Substitutions in an antibody Fv against a syntaxin N-terminal domain protein

The target is a Syntaxin 6/10/61 N-terminal domain-containing protein from Pancrustacea.

Target sequence (residues cited without a prefix): MTLENPFFVVKDEVCKALNKNRGLYGRWTELQNVVTSPTINGGGGIPISREELDWTTTELRKALRSIEWDLDDLEDTIYIL

Starting Fv (heavy chain H:, light chain L:, each numbered sequentially): VH: QVQLQESGPGLVKPSETLSLTCTVSGFTSSKSLWHWVRQAPGKGLEWLGVIENSGSTDYNTPFTSRLTISVDTSKNQFSLKLSSVTAADTAVYYCARGLDGPIAHWGQGTLVTVSS VL: EIVLTQSPDFQSVTPKEKVTITCRASQSGDYLMHWYQQKPDQSPKLLIKHDSTLLSGIPSRFSGSGSGTDFTLTINSLEAEDAATYYCQQIENNRVTFGQGTKLEIK

The predicted pose of the binder on its target:
Amino acid sequence: MTLENPFFVVKDEVCKALNKNRGLYGRWTELQNVVTSPTINGGGGIPISREELDWTTTELRKALRSIEWDLDDLEDTIYIL
Amino acid sequence: QVQLQESGPGLVKPSETLSLTCTVSGFTSSKSLWHWVRQAPGKGLEWLGVIENSGSTDYNTPFTSRLTISVDTSKNQFSLKLSSVTAADTAVYYCARGLDGPIAHWGQGTLVTVSS
Amino acid sequence: EIVLTQSPDFQSVTPKEKVTITCRASQSGDYLMHWYQQKPDQSPKLLIKHDSTLLSGIPSRFSGSGSGTDFTLTINSLEAEDAATYYCQQIENNRVTFGQGTKLEIK
């Protein structure tokens, strides 16, 4: 009789989303540094796509919205318990 | 758990107003979004509109001139009025609850037929 | 403003086969994709939220994926009880869009 507590289900979902968001933030920061840095010495770096920066930015916003939703859902669960 | 139940007349004459009430039971947060969705026989889901507890509404564009959604938080109810109905408005009408995301709680639906 | 177009509209499927349903959005945005199953004379049932998260009690043969404008619901090994109509849904600025639906039938 010790499983299926809705609080722990939602908590696990939030934790997974936070971990994903942390990874996306790291990539986003890396992409920002490359995009905003001038090419030095005749273009030695790998060209980066503005498309990838935009995609990563969108995925960060979606992950934050998902976390916000899960926290609001958890609020409902707490009132029931 | 949150439960929703539609109520109202199952038969409405053309040109009249379709009126439905959704009664909500169970605890919900103030961030709830209250939706009306309909489904004509054999057709897909069609979102009609949404209301917040504050009374703030958003309507699907084809319905902005005919649709009114209202909420009465003291009665745990929200309602639908669709004016000037035709046979094209015959459908199963669902009330539903979501947060800013998926719509997770649905009423059982009520068939409304528009006929002479 | 965002239109969701599902493909296919209808599919007759043999049990135990893999089924893929796609949902294409008319433009990208900050929305997440959600998937519903609807059996005859029943209310829609939420299967997947936030692109890929299965709801509690949903069989693991269901999965969701996608990003940008292209999203997919997959049933890895179809069972007879999976015969239903499936819908994708997004919400942005309190405005909801559903796809037109995909009906699956058993051969």
């Amino acid at each position: 009789m010790t499983l299926e507590n809705p609080f722990f289900v939602v908590k696990d979902e939030v934790c997974k989303a936070l971990n994903k968001n942390r990874g996306l933030y790291g990539r986003w920061t890396e992409l920002q540094n490359v995009v905003t840095s001038p090419t030095i010495n005749g273009g030695g770096g790998i060209p980066i796509s503005r498309e990838e920066l935009d995609w990563t930015t969108t995925e960060l916003r979606k992950a934050l919205r998902s976390i916000e939703w899960d926290l609001d859902d958890l609020e409902d669960t707490i009132y029931i318990l | 758990q949150v439960q929703l139940q539609e109520s109202g007349p199952g038969l409405v004459k053309p040109s009249e107003t379709l009126s439905l009430t959704c009664t909500v039971s169970g605890f919900t947060s103030s961030k709830s979004l209250w939706h009306w969705v309909r489904q004509a026989p054999g057709k897909g889901l069609e979102w009609l509109g949404v209301i917040e507890n504050s009374g703030s509404t958003d309507y699907n564009t084809p319905f902005t001139s005919r649709l009114t959604i209202s909420v009465d938080t003291s009665k745990n109810q929200f309602s639908l009025k669709l004016s000037s109905v035709t046979a094209a408005d015959t459908a199963v009408y669902y009330c539903a609850r979501g947060l800013d995301g998926p719509i997770a709680h649905w009423g059982q639906g009520t068939l409304v037929t528009v006929s002479s | 403003e965002i239109v969701l177009t599902q493909s296919p509209d209808f599919q007759s499927v043999t049990p135990k086969e893999k089924v893929t349903i796609t949902c294409r959005a008319s433009q990208s945005g900050d929305y997440l994709m959600h998937w519903y199953q609807q059996k005859p004379d029943q209310s829609p049932k939420l299967l997947i939220k936030h692109d890929s998260t299965l709801l509690s009690g949903i069989p693991s043969r269901f999965s969701g994926s996608g990003s940008g404008t292209d999203f997919t619901l997959t049933i890895n090994s179809l069972e007879a009880e999976d015969a239903a109509t499936y819908y994708c849904q997004q919400i942005e600025n309190n405005r909801v869009t559903f796809g037109q639906g995909t009906k699956l039938e058993i051969k």

All structures and effects on binding described here are computed predictions, not measurements.

1. The first mutant is L:H50->Q, at a CDR-L2 histidine that hydrogen-bonds to target S66 and rests against S66 and W69. The predicted consequence is weakened binding, so the starting design remains the current lead. The mutant cannot be placed reliably on the target. Glutamine can still hydrogen-bond, but it may lack the flat shape that suits the surface beside W69.

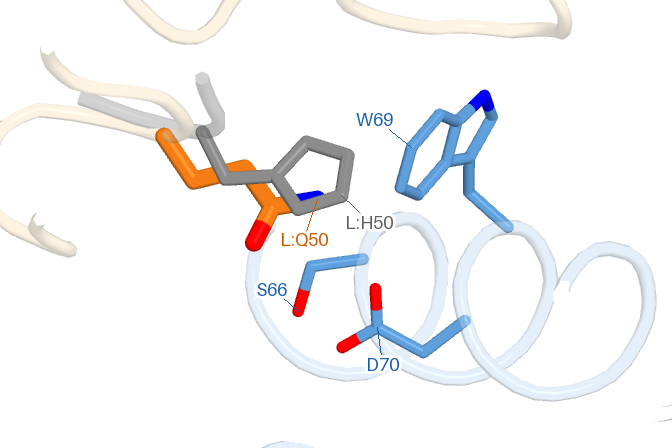
L:H50->Q with target S66, W69 and D70, showing the old side chain in gray, the new one in orange and target residues in blue. Each close-up shows one of several predicted models, with close polar atoms joined by dashes; only those that persist from model to model count as bonds in the text.

2. H:S54->D changes a CDR-H2 serine with no stable target contact. Its computed effect on binding, judged against the current lead, is neutral, and it is not kept. The aspartate also finds no partner, probably lying too far away for its charge to matter.

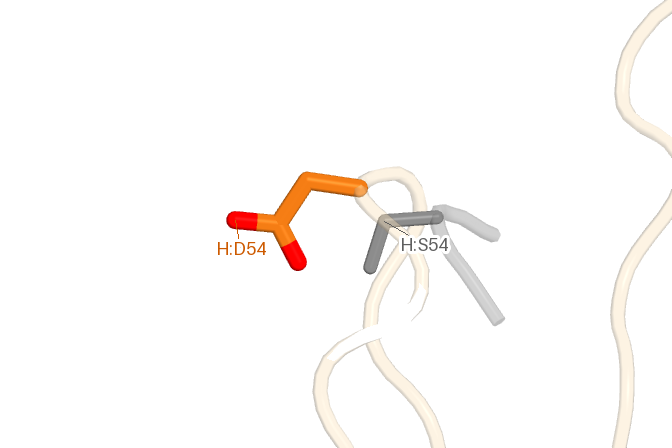
H:S54->D, with no target residue near enough to show.

3. H:S29->H + H:L99->H + H:P102->M + L:D51->Q alters three loops. In the current lead, H:S29 makes a backbone hydrogen bond with D76, H:L99 lies against W69, D72 and D73, H:P102 contacts W69, and L:D51 forms a salt bridge with K62. We would expect this mutant to bind more weakly than the current lead, which stands. No dependable binding geometry emerges. Lost charge pairing or disturbed CDR-H3 packing could contribute, but the four effects cannot be separated.

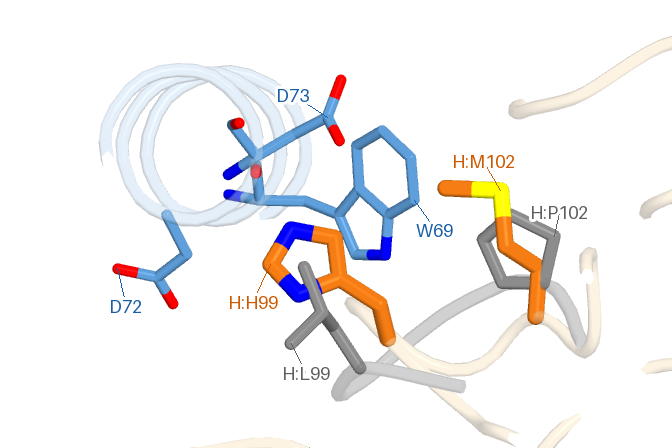
H:L99->H + H:P102->M, overlaid on the earlier design's pose, with target W69, D72 and D73.

4. H:D100->R reverses the charge of a CDR-H3 residue that pairs with R65. Bearing this substitution, the Fv is predicted to bind far more strongly, and it becomes the current lead. The arginine forms salt bridges with E68 and D72 and lies against W69. Elsewhere, H:K31 pairs with E75, L:Y31 gains a backbone hydrogen bond with K62, and L:L32 meets W69, while H:L99 and H:P102 leave W69 and H:S29 loses its bond with D76. A long cationic side chain probably suits this site because it can engage two carboxylates and an aromatic ring at once.

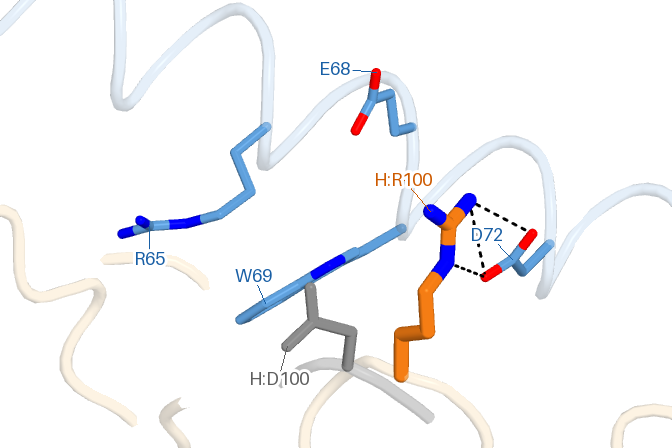
H:D100->R with target R65, E68, W69 and D72.

5. H:R100->T replaces the arginine that contacts E68, W69 and D72. The substitution greatly impairs modelled binding, so arginine stays. Threonine only grazes W69 and makes neither salt bridge, and light-chain contacts shift, with L:H50 hydrogen-bonding to S66 instead of D70. This suggests that arginine's advantage comes from its own reach and charge, beyond simply removing the aspartate.

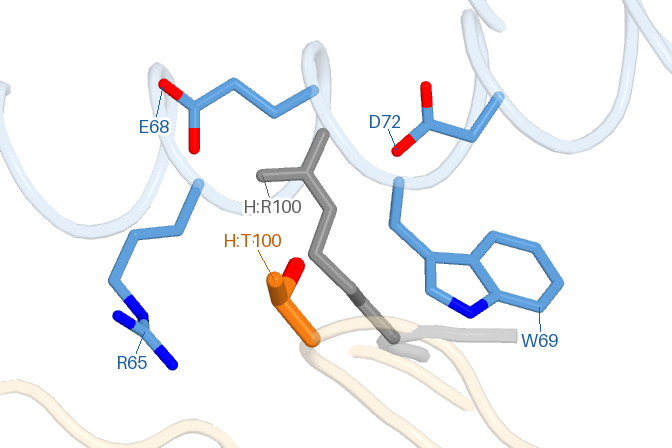
H:R100->T with target R65, E68, W69 and D72.

6. H:G101->M + L:D30->E + L:H34->Y + L:H50->Y enlarges four residues. H:G101 and L:H34 only brush W69, L:D30 contacts T58, R61 and R65, and L:H50 lies against S66 and W69 while hydrogen-bonding to D70. The combination sharply weakens predicted binding and is dropped. H:M101 now rests on W69, L:E30 adds a salt bridge with R65, L:Y34 remains peripheral, and L:Y50 keeps the histidine's partners. Only the backbone bond between L:Y31 and K62 is lost, so the contacts do not readily explain so large a decline.

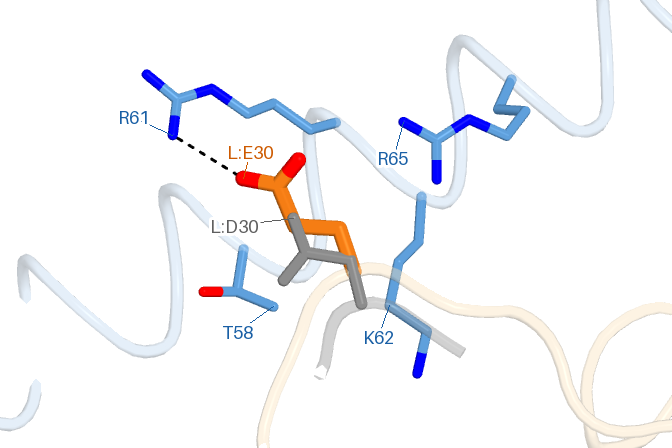
L:D30->E with target T58, R61, K62 and R65.

7. H:L99->I changes a CDR-H3 leucine that sits against D72 and D76. The predicted consequence is much weaker binding, and leucine is retained. Isoleucine keeps both partners and adds D73, and a few contacts form elsewhere, although L:Y31 again loses its bond with K62. These changes offer no clear explanation. Branching nearer the backbone may distort the loop.

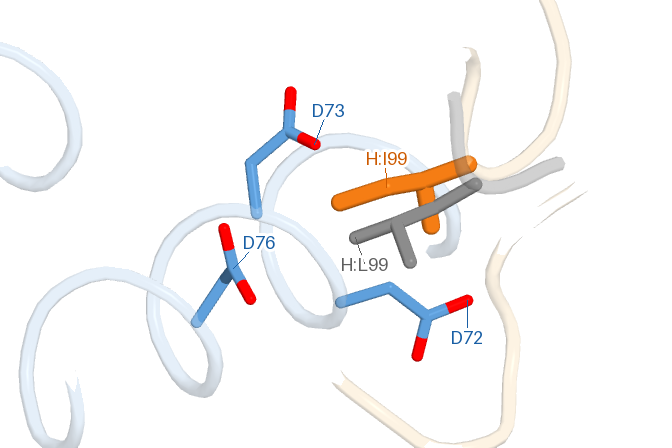
H:L99->I with target D72, D73 and D76.

8. L:Y31->L replaces the CDR-L1 tyrosine that makes a backbone hydrogen bond with K62. Judged against the current lead, the computed effect is neutral, and the mutant is not adopted. The bond persists and L:D30 gains packing against R61, so the aromatic ring appears dispensable.

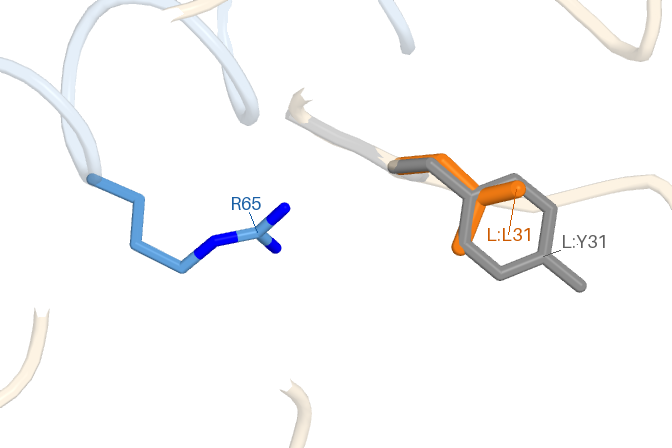
L:Y31->L with target R65.

9. In H:I103->R + L:Y31->L + L:S52->D + L:V96->L, the only original residue with a consistent target contact is L:Y31, through its backbone bond with K62. We would expect stronger binding than the current lead's, and all four substitutions are carried forward. H:R103, in CDR-H3, forms a salt bridge with E13 and lies against D73, while L:D52, in CDR-L2, pairs with K20. L:L31 keeps the backbone bond, and L:L96 finds no partner. Among other shifts, L:S67 gains a hydrogen bond to W55 and L:K49 loses a salt bridge with D73. The new charge pairs are plausible contributors, but this mutant isolates neither.

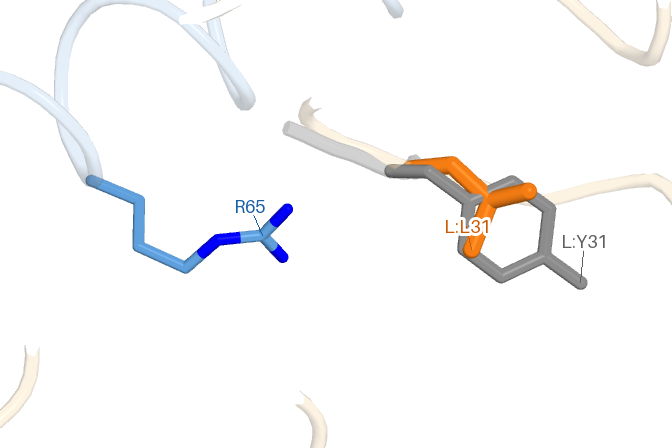
L:Y31->L, one of the four substitutions, with target R65.

10. L:N94->G removes a CDR-L3 side chain that has no lasting target contact. With this substitution, the Fv is predicted to bind with about the same strength, and the current lead stands. Glycine likewise has no partner, consistent with a position outside the interface.

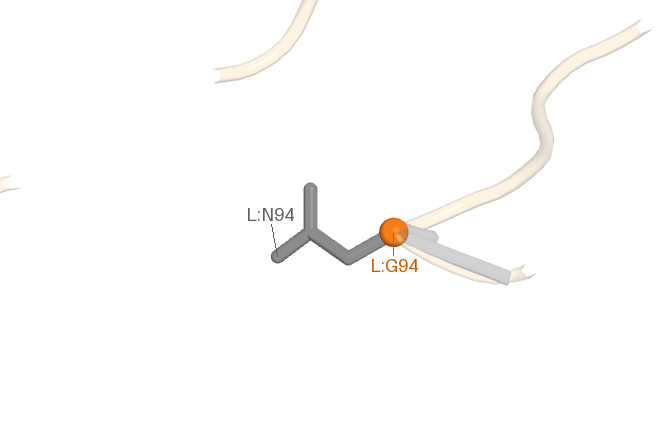
L:N94->G, with no target residue within drawing range.

11. H:R103->L + L:D30->Y + L:H34->M + L:D51->Y replaces three charged residues and a histidine that grazes W69. H:R103 pairs with E13, L:D30 with R61, and L:D51 with K62, although L:D51 also lies near the like-charged E59. The set severely impairs modelled binding and is not kept. The mutant has no well-defined position on the target. Removing three salt bridges is a likely cause, though the bulk of two tyrosines could also matter.

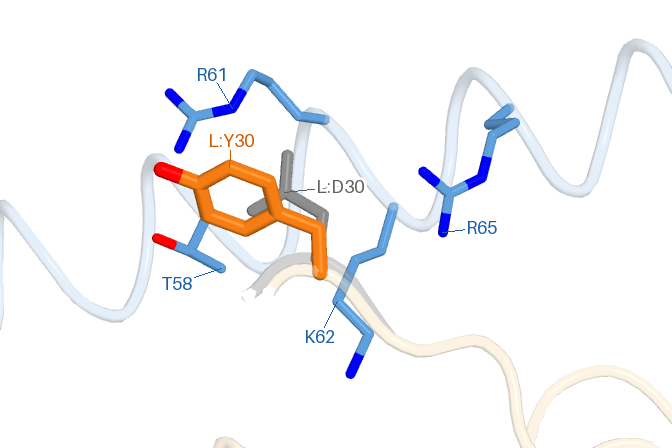
L:D30->Y, overlaid on the earlier design's pose, with target T58, R61, K62 and R65.

12. H:W34->F + L:T53->E + L:L55->Q + L:N94->G changes residues with no regular target contact, apart from a glancing one between L:L55 and E13. The combination has essentially no effect on predicted binding and is not adopted. L:E53 touches E13 but brings negative charge near both E13 and D70, while the other three remain marginal or detached. H:P102 regains W69, L:I91 loses it, and L:K49 loses its packing against E13. Small gains and penalties may cancel.

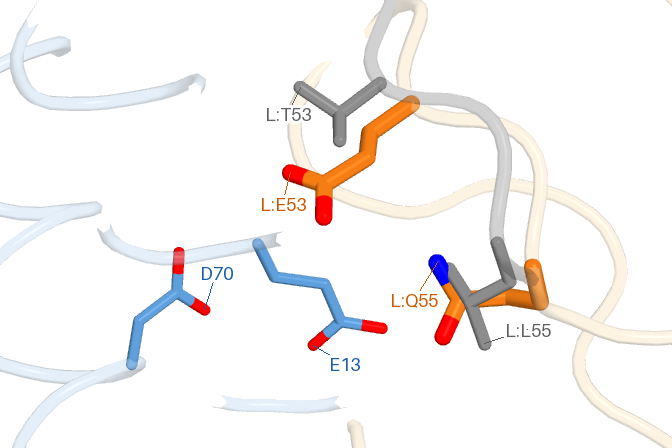
L:T53->E + L:L55->Q with target E13 and D70.

13. L:G29->V adds a side chain at a CDR-L1 position that just reaches T58. The predicted consequence is preserved binding, with no change of lead. Valine makes no persistent contact, suggesting that this edge of the interface contributes little.

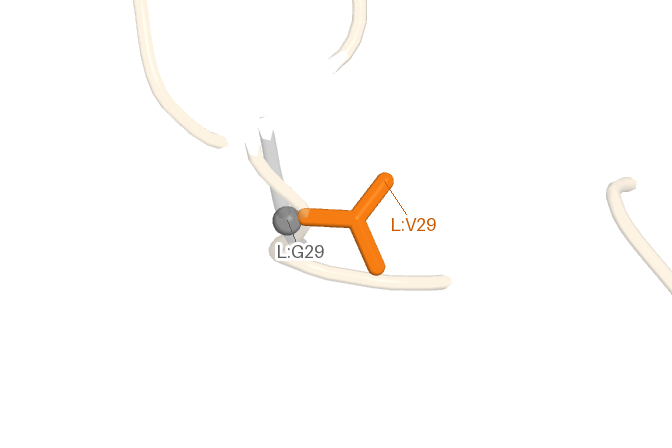
L:G29->V, with no target residue close enough to appear.

14. L:L31->V shortens the residue that makes the backbone hydrogen bond with K62. Its computed effect relative to the current lead is neutral, and leucine stays. Valine keeps the bond, as tyrosine and leucine do, probably because it does not depend on this side chain.

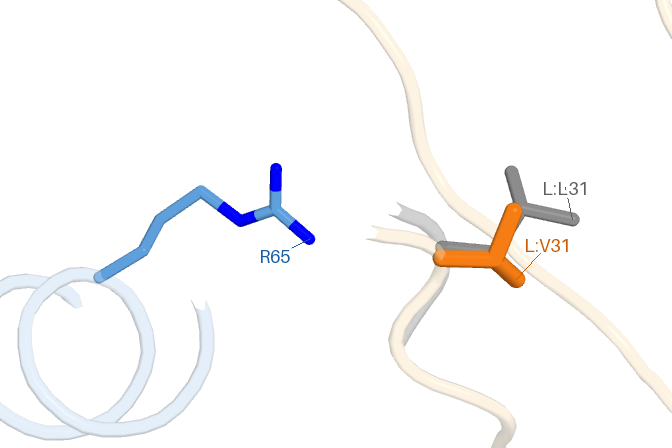
L:L31->V with target R65.

15. L:D52->A removes the carboxylate paired with K20. We would expect binding on par with that of the current lead, which is retained. Alanine has no stable contact, and L:K49 loses its packing against E13. The K20 salt bridge therefore seems dispensable, perhaps because water competes for it. This leaves H:R103 as the likeliest source of the gain in mutant 9, although it is never tested alone.

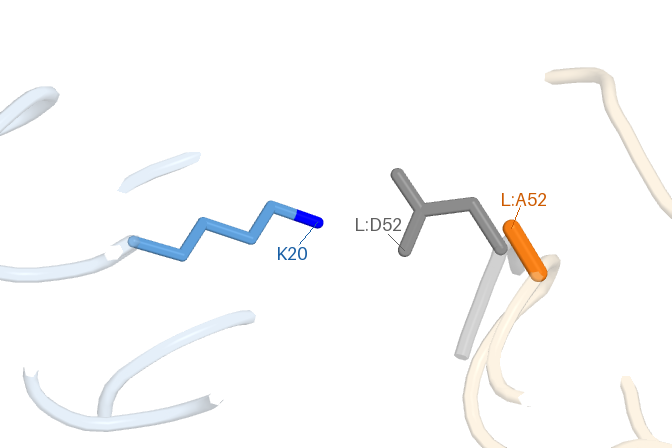
L:D52->A with target K20.

The best design overall is mutant 9, which differs from the start by H:D100->R + H:I103->R + L:Y31->L + L:S52->D + L:V96->L. It is predicted to bind far more strongly than the starting Fv, with a confidently modelled interface.

Final sequence: VH: QVQLQESGPGLVKPSETLSLTCTVSGFTSSKSLWHWVRQAPGKGLEWLGVIENSGSTDYNTPFTSRLTISVDTSKNQFSLKLSSVTAADTAVYYCARGLRGPRAHWGQGTLVTVSS VL: EIVLTQSPDFQSVTPKEKVTITCRASQSGDLLMHWYQQKPDQSPKLLIKHDDTLLSGIPSRFSGSGSGTDFTLTINSLEAEDAATYYCQQIENNRLTFGQGTKLEIK

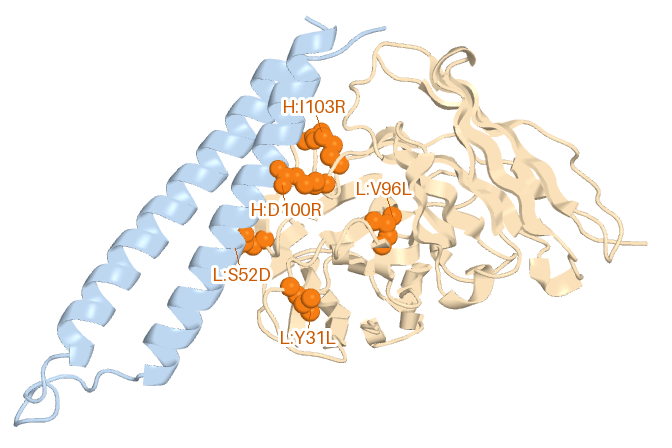
The final complex, with the target in pale blue, the Fv in pale orange and side chains that differ from the start as orange spheres.

Against this target, the predictions favor a binder that matches the charged helical surfaces around W69. The acidic side calls for long, positive side chains, most clearly H:R100 at E68 and D72, and probably H:R103 at E13. These are accompanied by H:K31 at E75, H:R97 at D76, and L:K49 at E13 and D70. On the basic side, the predictions favor keeping L:D30 and L:D51 opposite R61 and K62, although that evidence comes from combined substitutions. Shape also appears to matter, with leucine preferred at H:99, histidine preferred at L:50, and L:L32 lying across K62, R65, S66 and W69.

Positions H:54, L:29, L:31, L:52 and L:94 tolerate the substitutions tried. The predictions disfavor a short or acidic residue at H:100, isoleucine at H:99, glutamine at L:50, and removing several salt bridges or enlarging several interface residues at once, even when enlargement adds contacts.